Stepwise mutation of a minibinder against a hemerythrin-like protein

The target is a hemerythrin-like domain-containing protein from Dacrymycetaceae.

Target sequence: MNMSDSRWARVSDKLATFHGFLAAQLDATYDLADGTFQRRGMSLQTFISEVADFKRQLETHINTEARHIYPMLAQRMPAFTPGQRLSGAHGVVRRGVDGIESIIAKTTANPASYNGGELRQCIDSFRSTLYALFADELRELHPANMQRYWSLNEVIALPV

Starting binder sequence: MTEKQKIYADYFLFLIRISKGDAKAILAEVEFAARQIKRVTSPDQLDFYQLMYEYYLEAYEKLQ

Modelled complex:
Amino acid sequence: MNMSDSRWARVSDKLATFHGFLAAQLDATYDLADGTFQRRGMSLQTFISEVADFKRQLETHINTEARHIYPMLAQRMPAFTPGQRLSGAHGVVRRGVDGIESIIAKTTANPASYNGGELRQCIDSFRSTLYALFADELRELHPANMQRYWSLNEVIALPV
Amino acid sequence: MTEKQKIYADYFLFLIRISKGDAKAILAEVEFAARQIKRVTSPDQLDFYQLMYEYYLEAYEKLQ
Repeated sequence: MNMSDSRWARVSDKLATFHGFLAAQLDATYDLADGTFQRRGMSLQTFISEVADFKRQLETHINTEARHIYPMLAQRMPAFTPGQRLSGAHGVVRRGVDGIESIIAKTTANPASYNGGELRQCIDSFRSTLYALFADELRELHPANMQRYWSLNEVIALPV
Repeated sequence: MTEKQKIYADYFLFLIRISKGDAKAILAEVEFAARQIKRVTSPDQLDFYQLMYEYYLEAYEKLQ
């Protein structure tokens, strides 16, 4: 039996954990957006606070990847360099984050303007790209691929 | 601490490190985590935000 040392998956396990956390928040936000939040006894103000929380977490994750994680990995792994498909996907997601922020601001200034279809359309503009990005990142960070670029000691020492 | 909790803690330490001592930003994360602790109902989300609160608060206090 061929057993891989689990520490080769250190980086991918961390990202997969946050991918799951973000996906759950996105799915819940999307499901609630059409007025379901009201049927659950949630005020619009409470719902918009939860949308803001999701937007903030997604924004932090994407920015941390672009500014810190990708440059570190790109020292050896071409897939994480600027101009590649992973970086292009960040652009799509970031435009989606900006769209959510605009909806939050508009709804906060005028609650009567809330439009669940608008929020869902904004999420739809980046949702498939985000989930493809999550999958693509884990594929690039798979233990078998990490072994092509790093020693085990280097993977353990990566500051992520 | 569970393996998932260790992953969360290490990530908060990483985020704190790259904040480079910006006390205002760090305090904002403390306040954010405190609000989430009051609202979240799942054990996993509670673990996440309790660890966020703990690590960011300690970092803020060290800057004072």

All structures and effects on binding are computed, not measured, and reflect a prediction model's assessment of the interface.

1. The binder mutations K4→L/I18→H rank far lower than the starting design, which remains the current lead. Both lie in helix 1, where K4 only grazes target T17 and I18 rests against target H68. The variant has no reliable placement on the target. A polar ring may be a poor substitute for the isoleucine, but the two mutations are not tested separately.

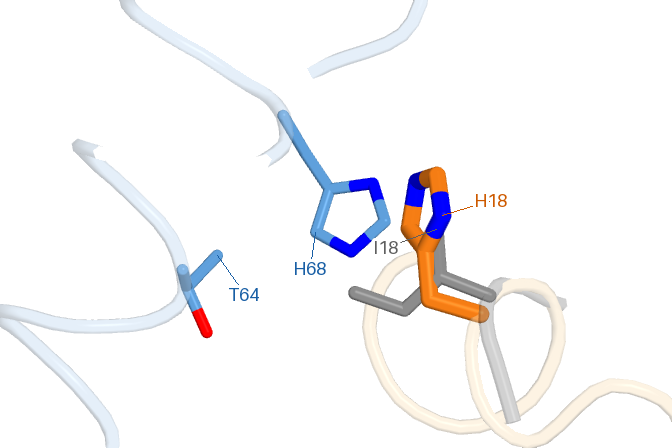
I18→H overlaid on the earlier pose, with the old side chain in gray, the new one in orange, and target T64 and H68 in blue. Dashes in these pictures mark polar contacts in a single prediction; the text counts only contacts that most of the models share.

2. With I7→Y, computed binding goes down sharply. In the current lead, this helix 1 isoleucine sits against target K14, T17 and F18. The tyrosine variant cannot be positioned with confidence, possibly because a large ring with a hydroxyl does not fit a site suited to a compact aliphatic group.

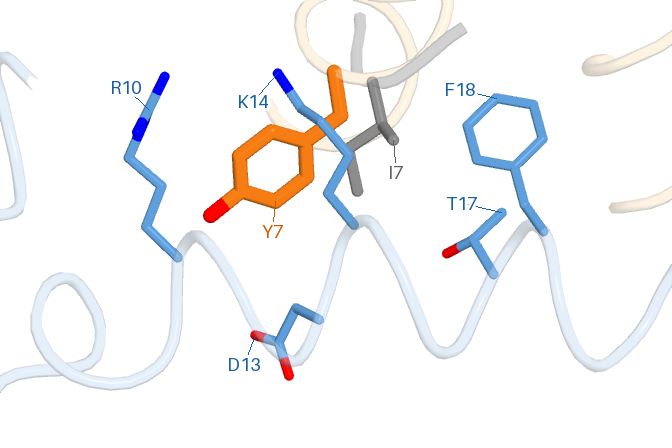
I7→Y among target R10, D13, K14, T17 and F18.

3. L15→G is disfavored by the calculation. L15, in helix 1, leans on target T64, and without it the binding mode becomes uncertain. Glycine both removes the side chain and tends to destabilize helices, so either effect could contribute.

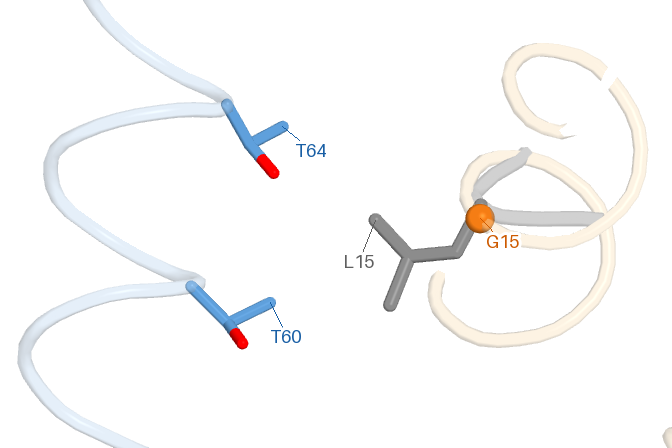
L15→G superimposed on the earlier pose, with target T60 and T64.

4. Y11→F/R17→V is predicted to weaken binding. On binder helix 1, Y11 lies against target F18, while R17 just reaches target P159. The first mutation keeps the ring but deletes its hydroxyl, and the second introduces a short, β-branched residue less suited to a helix. No dependable complex emerges to show which matters more.

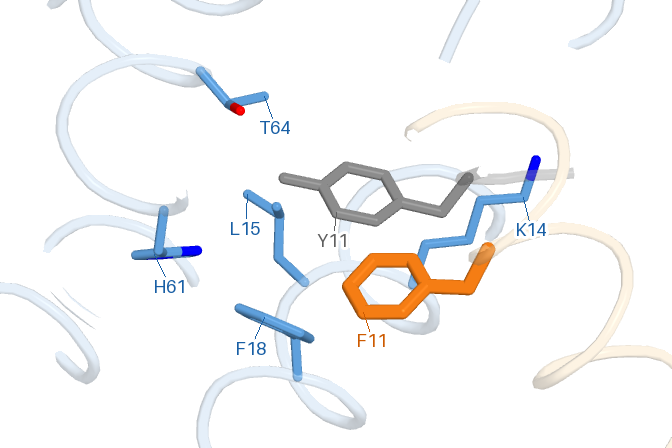
Y11→F with target K14, L15, F18, H61 and T64.

5. F14→N ranks lower than the current lead. From helix 1, F14 fits among target T64, I69, P159 and V160, a largely nonpolar patch where a helix meets the end of the target chain. The variant's placement is uncertain, and a small polar amide probably covers this patch less well than a phenyl ring.

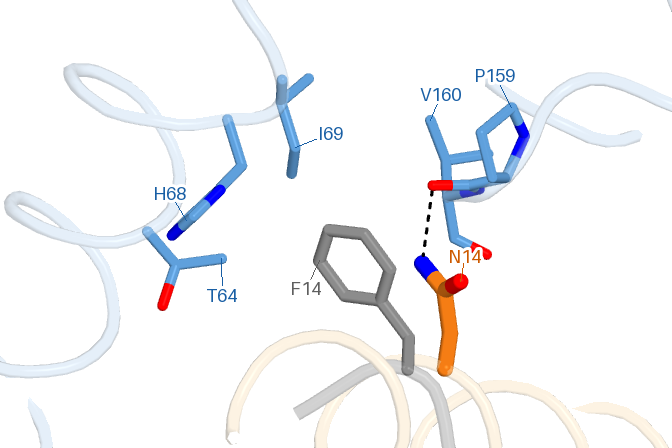
F14→N with target T64, H68, I69, P159 and V160.

6. Computed binding goes down with F32→W/R39→M. In binder helix 2, F32 lies along target D53 and R56, and R39 contacts target E50 while forming a salt bridge to target D53. Methionine cannot pair with these acids, and tryptophan may be too bulky. The variant is not reliably positioned, and neither mutation can be singled out.

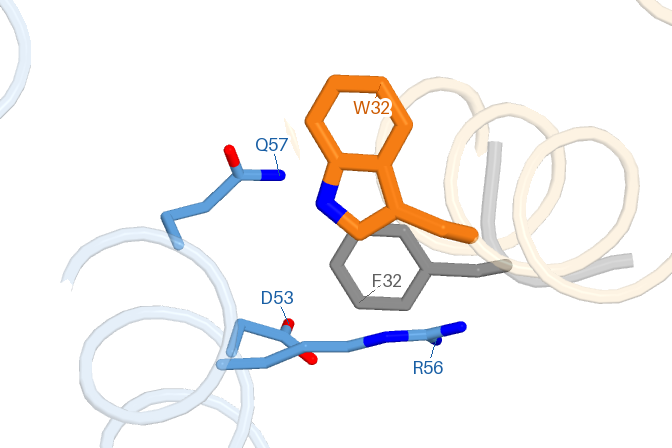
F32→W overlaid on the earlier pose, beside target D53, R56 and Q57.

7. The calculation disfavors D10→H. The helix 1 aspartate forms a salt bridge with target K14, whereas the histidine variant has no well-defined binding mode. The cost could come from introducing the ring as much as from removing the charge, and the contacts do not settle the matter.

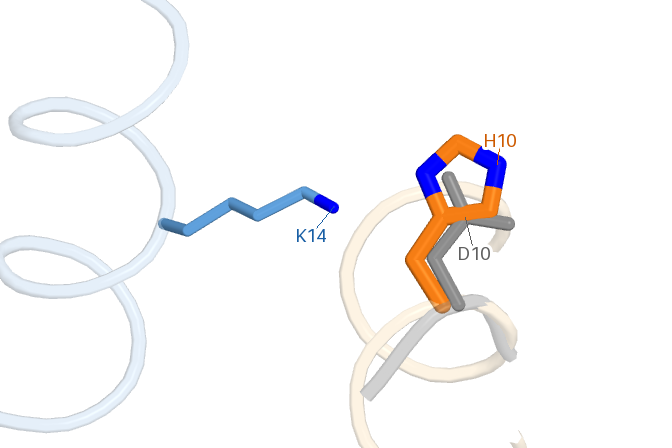
D10→H superimposed on the earlier pose, next to target K14.

8. F14→E is predicted to weaken binding greatly. The mutation removes the helix 1 ring that covers target T64, I69, P159 and V160, and the complex becomes uncertain. The loss is larger than with asparagine in step 5, consistent with the added cost of burying a charge against nonpolar side chains.

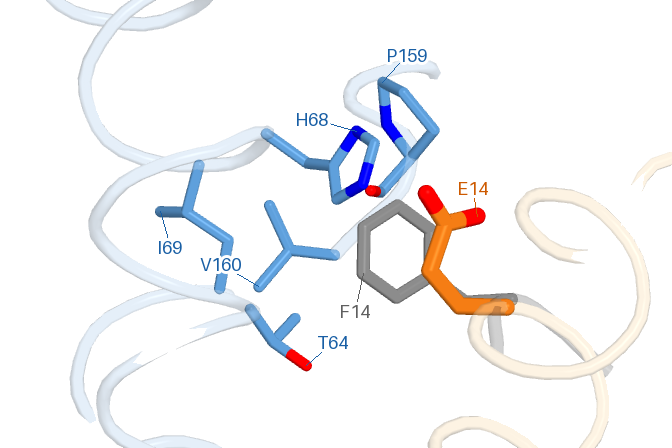
F14→E with target T64, H68, I69, P159 and V160.

9. F32→Q lowers computed binding. The original helix 2 ring offers a flat surface to target D53 and R56, and the glutamine variant lacks a trustworthy placement. Although these target residues are charged, their side chains may rest better against a rigid ring than against a flexible amide.

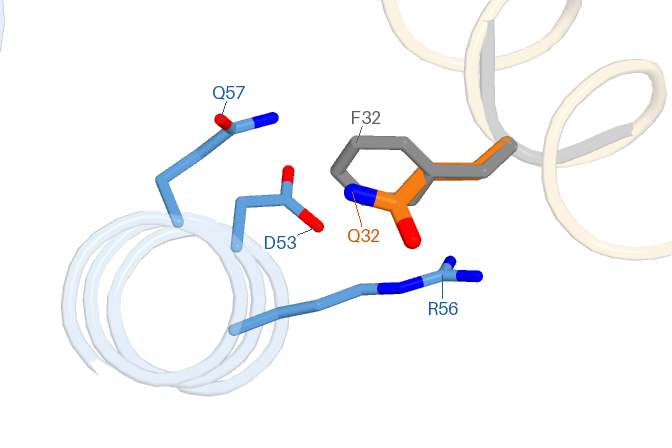
F32→Q overlaid on the earlier pose, with target D53, R56 and Q57.

10. Y11→D/E29→R ranks far lower, so the starting design is still the current lead. Binder helix 1 loses the ring that meets target F18, and in helix 2 the glutamate paired with target R56 gives way to a positive charge. Lost packing and charge repulsion are both plausible causes, but the variant yields no reliable complex in which to examine them.

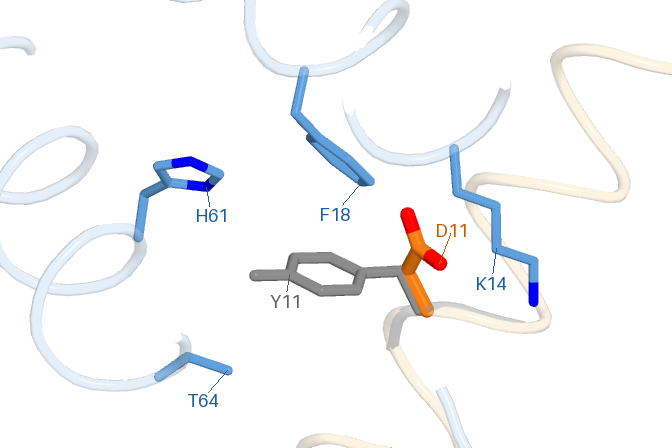
Y11→D superimposed on the earlier pose, with target K14, F18, H61 and T64.

11. S42→D/F48→M ranks far higher and becomes the current lead. Binder position 42, in a loop, makes no persistent target contact before or after. In helix 3, M48 keeps the contacts of F48 with target F18 and F21 but no longer reaches target Q57. Elsewhere, binder Y8, F12 and I18 gain contacts with target F21, F18 and T64, respectively. The salt bridges from binder D10 to target K14 and from binder R39 to target D53 disappear, as does the contact of binder F32 with target R56. Flexible methionine may let helix 1 settle against the target's aromatic rings, although a contribution from D42 cannot be excluded.

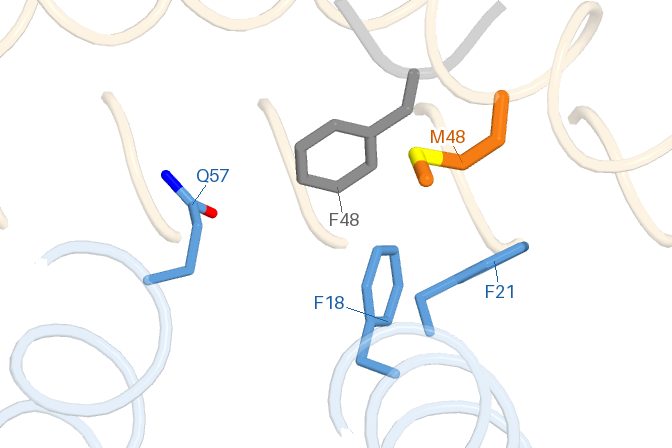
F48→M with target F18, F21 and Q57.

12. R17→S is disfavored relative to the new lead. The helix 1 arginine brushes target P159 and V160, whereas serine makes no lasting contact. Such light contact explains little, though a long, positive side chain may be useful near the end of the target chain, and serine supports a helix less well.

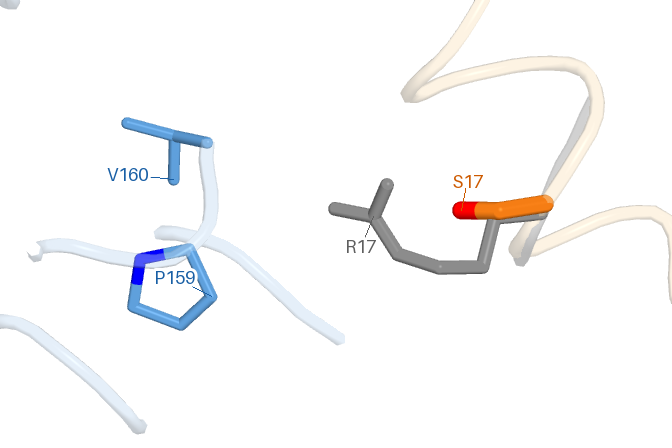
R17→S near target P159 and V160.

13. Computed binding falls steeply with F12→N/D44→E. F12, in helix 1, has rested on target F18 since step 11, while D44, in helix 3, only skims target F21. The variant cannot be placed reliably. Loss of the aromatic contact seems the likelier cause, but this step does not isolate it.

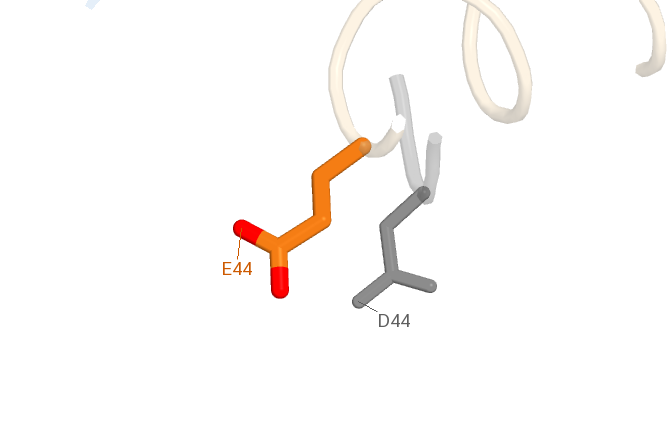
D44→E overlaid on the earlier pose, with no target residue close enough to be drawn.

14. Y8→R is predicted to strengthen binding and is carried forward. Like the tyrosine, this helix 1 arginine lies against target T17 and F21, presumably through its aliphatic stem. Nearby, binder I7, Y11 and L15 gain contacts with target D13, T17 and F18, respectively. Since position 8 keeps the same partners, the benefit may come from a small adjustment in how the helix sits.

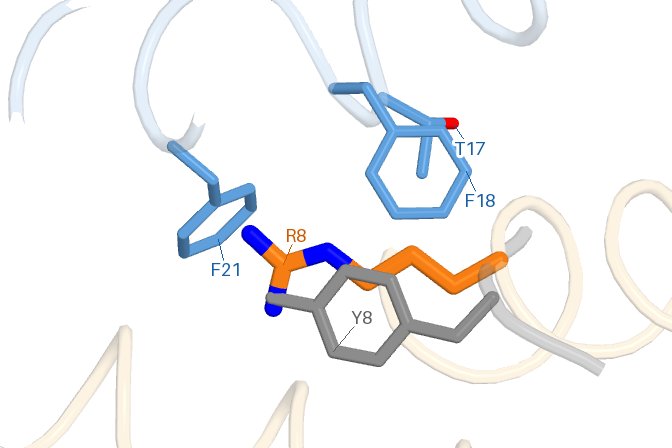
Y8→R with target T17, F18 and F21.

15. R8→I/D10→N is favored by the calculation and becomes the current lead. In helix 1, I8 retains target T17 and F21 and adds target F18, while position 10 stays in only marginal contact with target K14. Binder F32 regains target R56, and binder Q36 and Q45 pick up hydrogen bonds to target D53 and Q25, respectively. In exchange, binder Y11, L15 and I18 lose their respective contacts with target T17, F18 and T64. A compact hydrophobic residue plausibly suits the aromatic patch, though the gain belongs to the two mutations together.

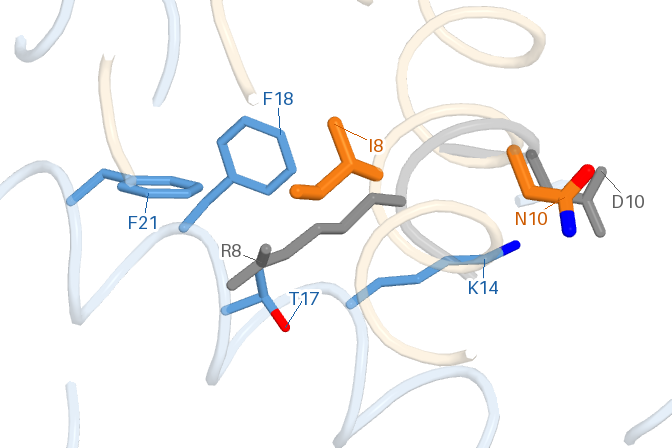
R8→I/D10→N with target K14, T17, F18 and F21.

16. F12→L/E29→G ranks far below the current lead. In helix 1, leucine hardly reaches target F18, on which F12 rests, and in helix 2, glycine abolishes the salt bridge to target R56. The binder shifts, and its Q45 and Y49 lose their packing against target Q25 and Q57, respectively. Each mutation weakens or removes a contact, so both may contribute.

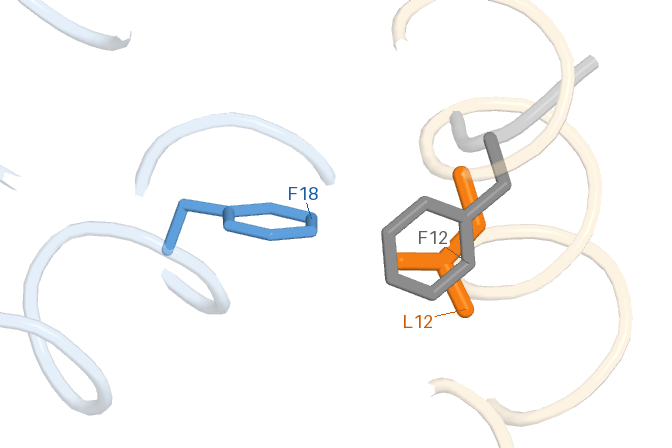
F12→L beside target F18.

17. The calculation strongly disfavors F14→L/E29→Q. Leucine keeps binder position 14 hydrophobic but offers less surface to target T64, I69, P159 and V160. Glutamine at binder position 29 preserves the side chain's length but lacks the charge that pairs with target R56. The binding mode becomes uncertain, suggesting that ring size, charge or both matter.

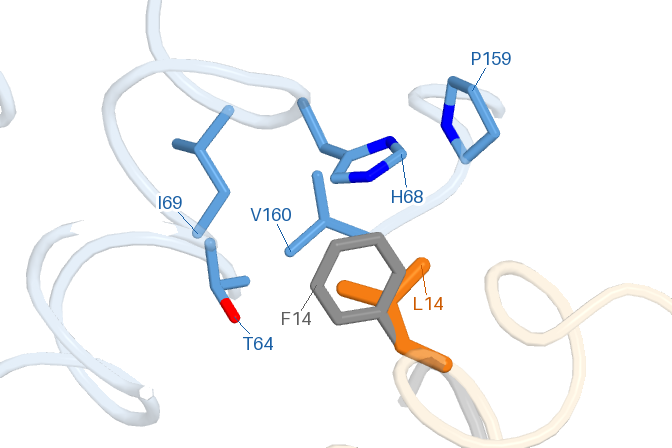
F14→L superimposed on the earlier pose, with target T64, H68, I69, P159 and V160.

18. F32→Q/Y49→H is predicted to weaken binding greatly. In the current lead, F32 on helix 2 spans target D53, R56 and Q57, and Y49 on helix 3 hydrogen-bonds to target Q25 and Q57 while resting on the latter. No credible placement results for the variant. F32→Q alone is disfavored in step 9, on a different background, and the shorter histidine may add to the loss by failing to reach the target's glutamines.

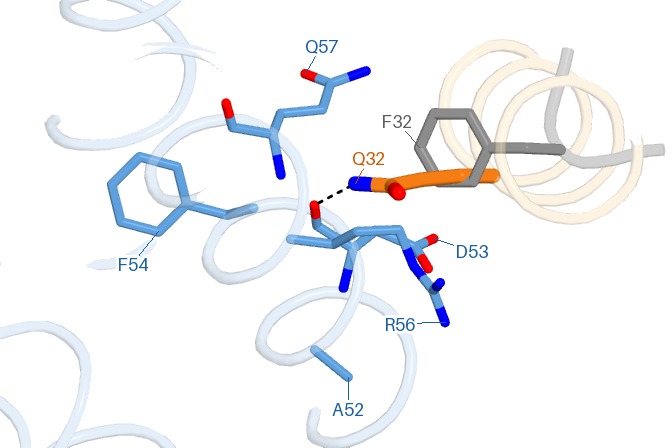
F32→Q with target A52, D53, F54, R56 and Q57.

The best design overall is the lead from step 15. It carries Y8→I/D10→N/S42→D/F48→M relative to the starting design and ranks far above it.

Final binder sequence: MTEKQKIIANYFLFLIRISKGDAKAILAEVEFAARQIKRVTDPDQLDMYQLMYEYYLEAYEKLQ

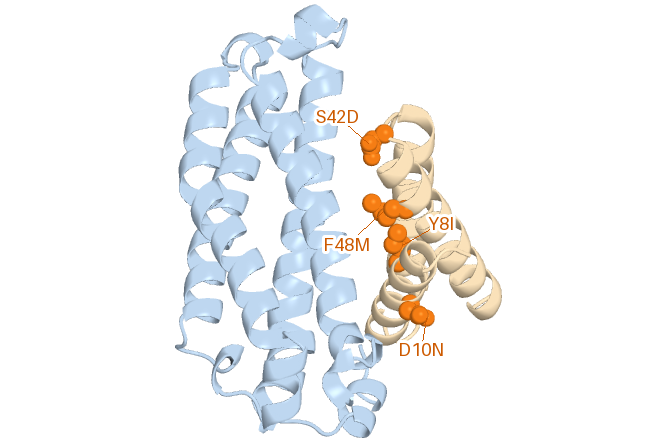
The final complex, with the target in pale blue, the binder in pale orange and the side chains that differ from the start as orange spheres.

For this target, the predictions favor hydrophobic coverage of two patches. Around target F18 and F21, the best design places aliphatic I8, aromatic Y11 and F12, and flexible M48, with compact I7 alongside on target D13 and K14. The patch formed by target T64, I69, P159 and V160 favors phenylalanine at binder position 14, flanked by nonpolar L15 and I18 and by the long R17, which hydrogen-bonds to the backbone of target P159.

On the target's polar surface, the favored design matches charges: binder E29 pairs with target R56, and binder R39 with target E50 and D53. The ring of binder F32 lies across target D53, R56 and Q57, while binder Q36, Q45 and Y49 supply hydrogen bonds to target D53, Q25 and Q57. A salt bridge to target K14 appears dispensable.

The predictions argue against polar or charged replacements for binder F14, tyrosine at position 7, histidine at 10, glycine at 15, serine at 17 and glutamine at 32. Replacing binder Y11, F12, I18, E29, R39 or Y49 is also disfavored, although that evidence comes only from paired mutations.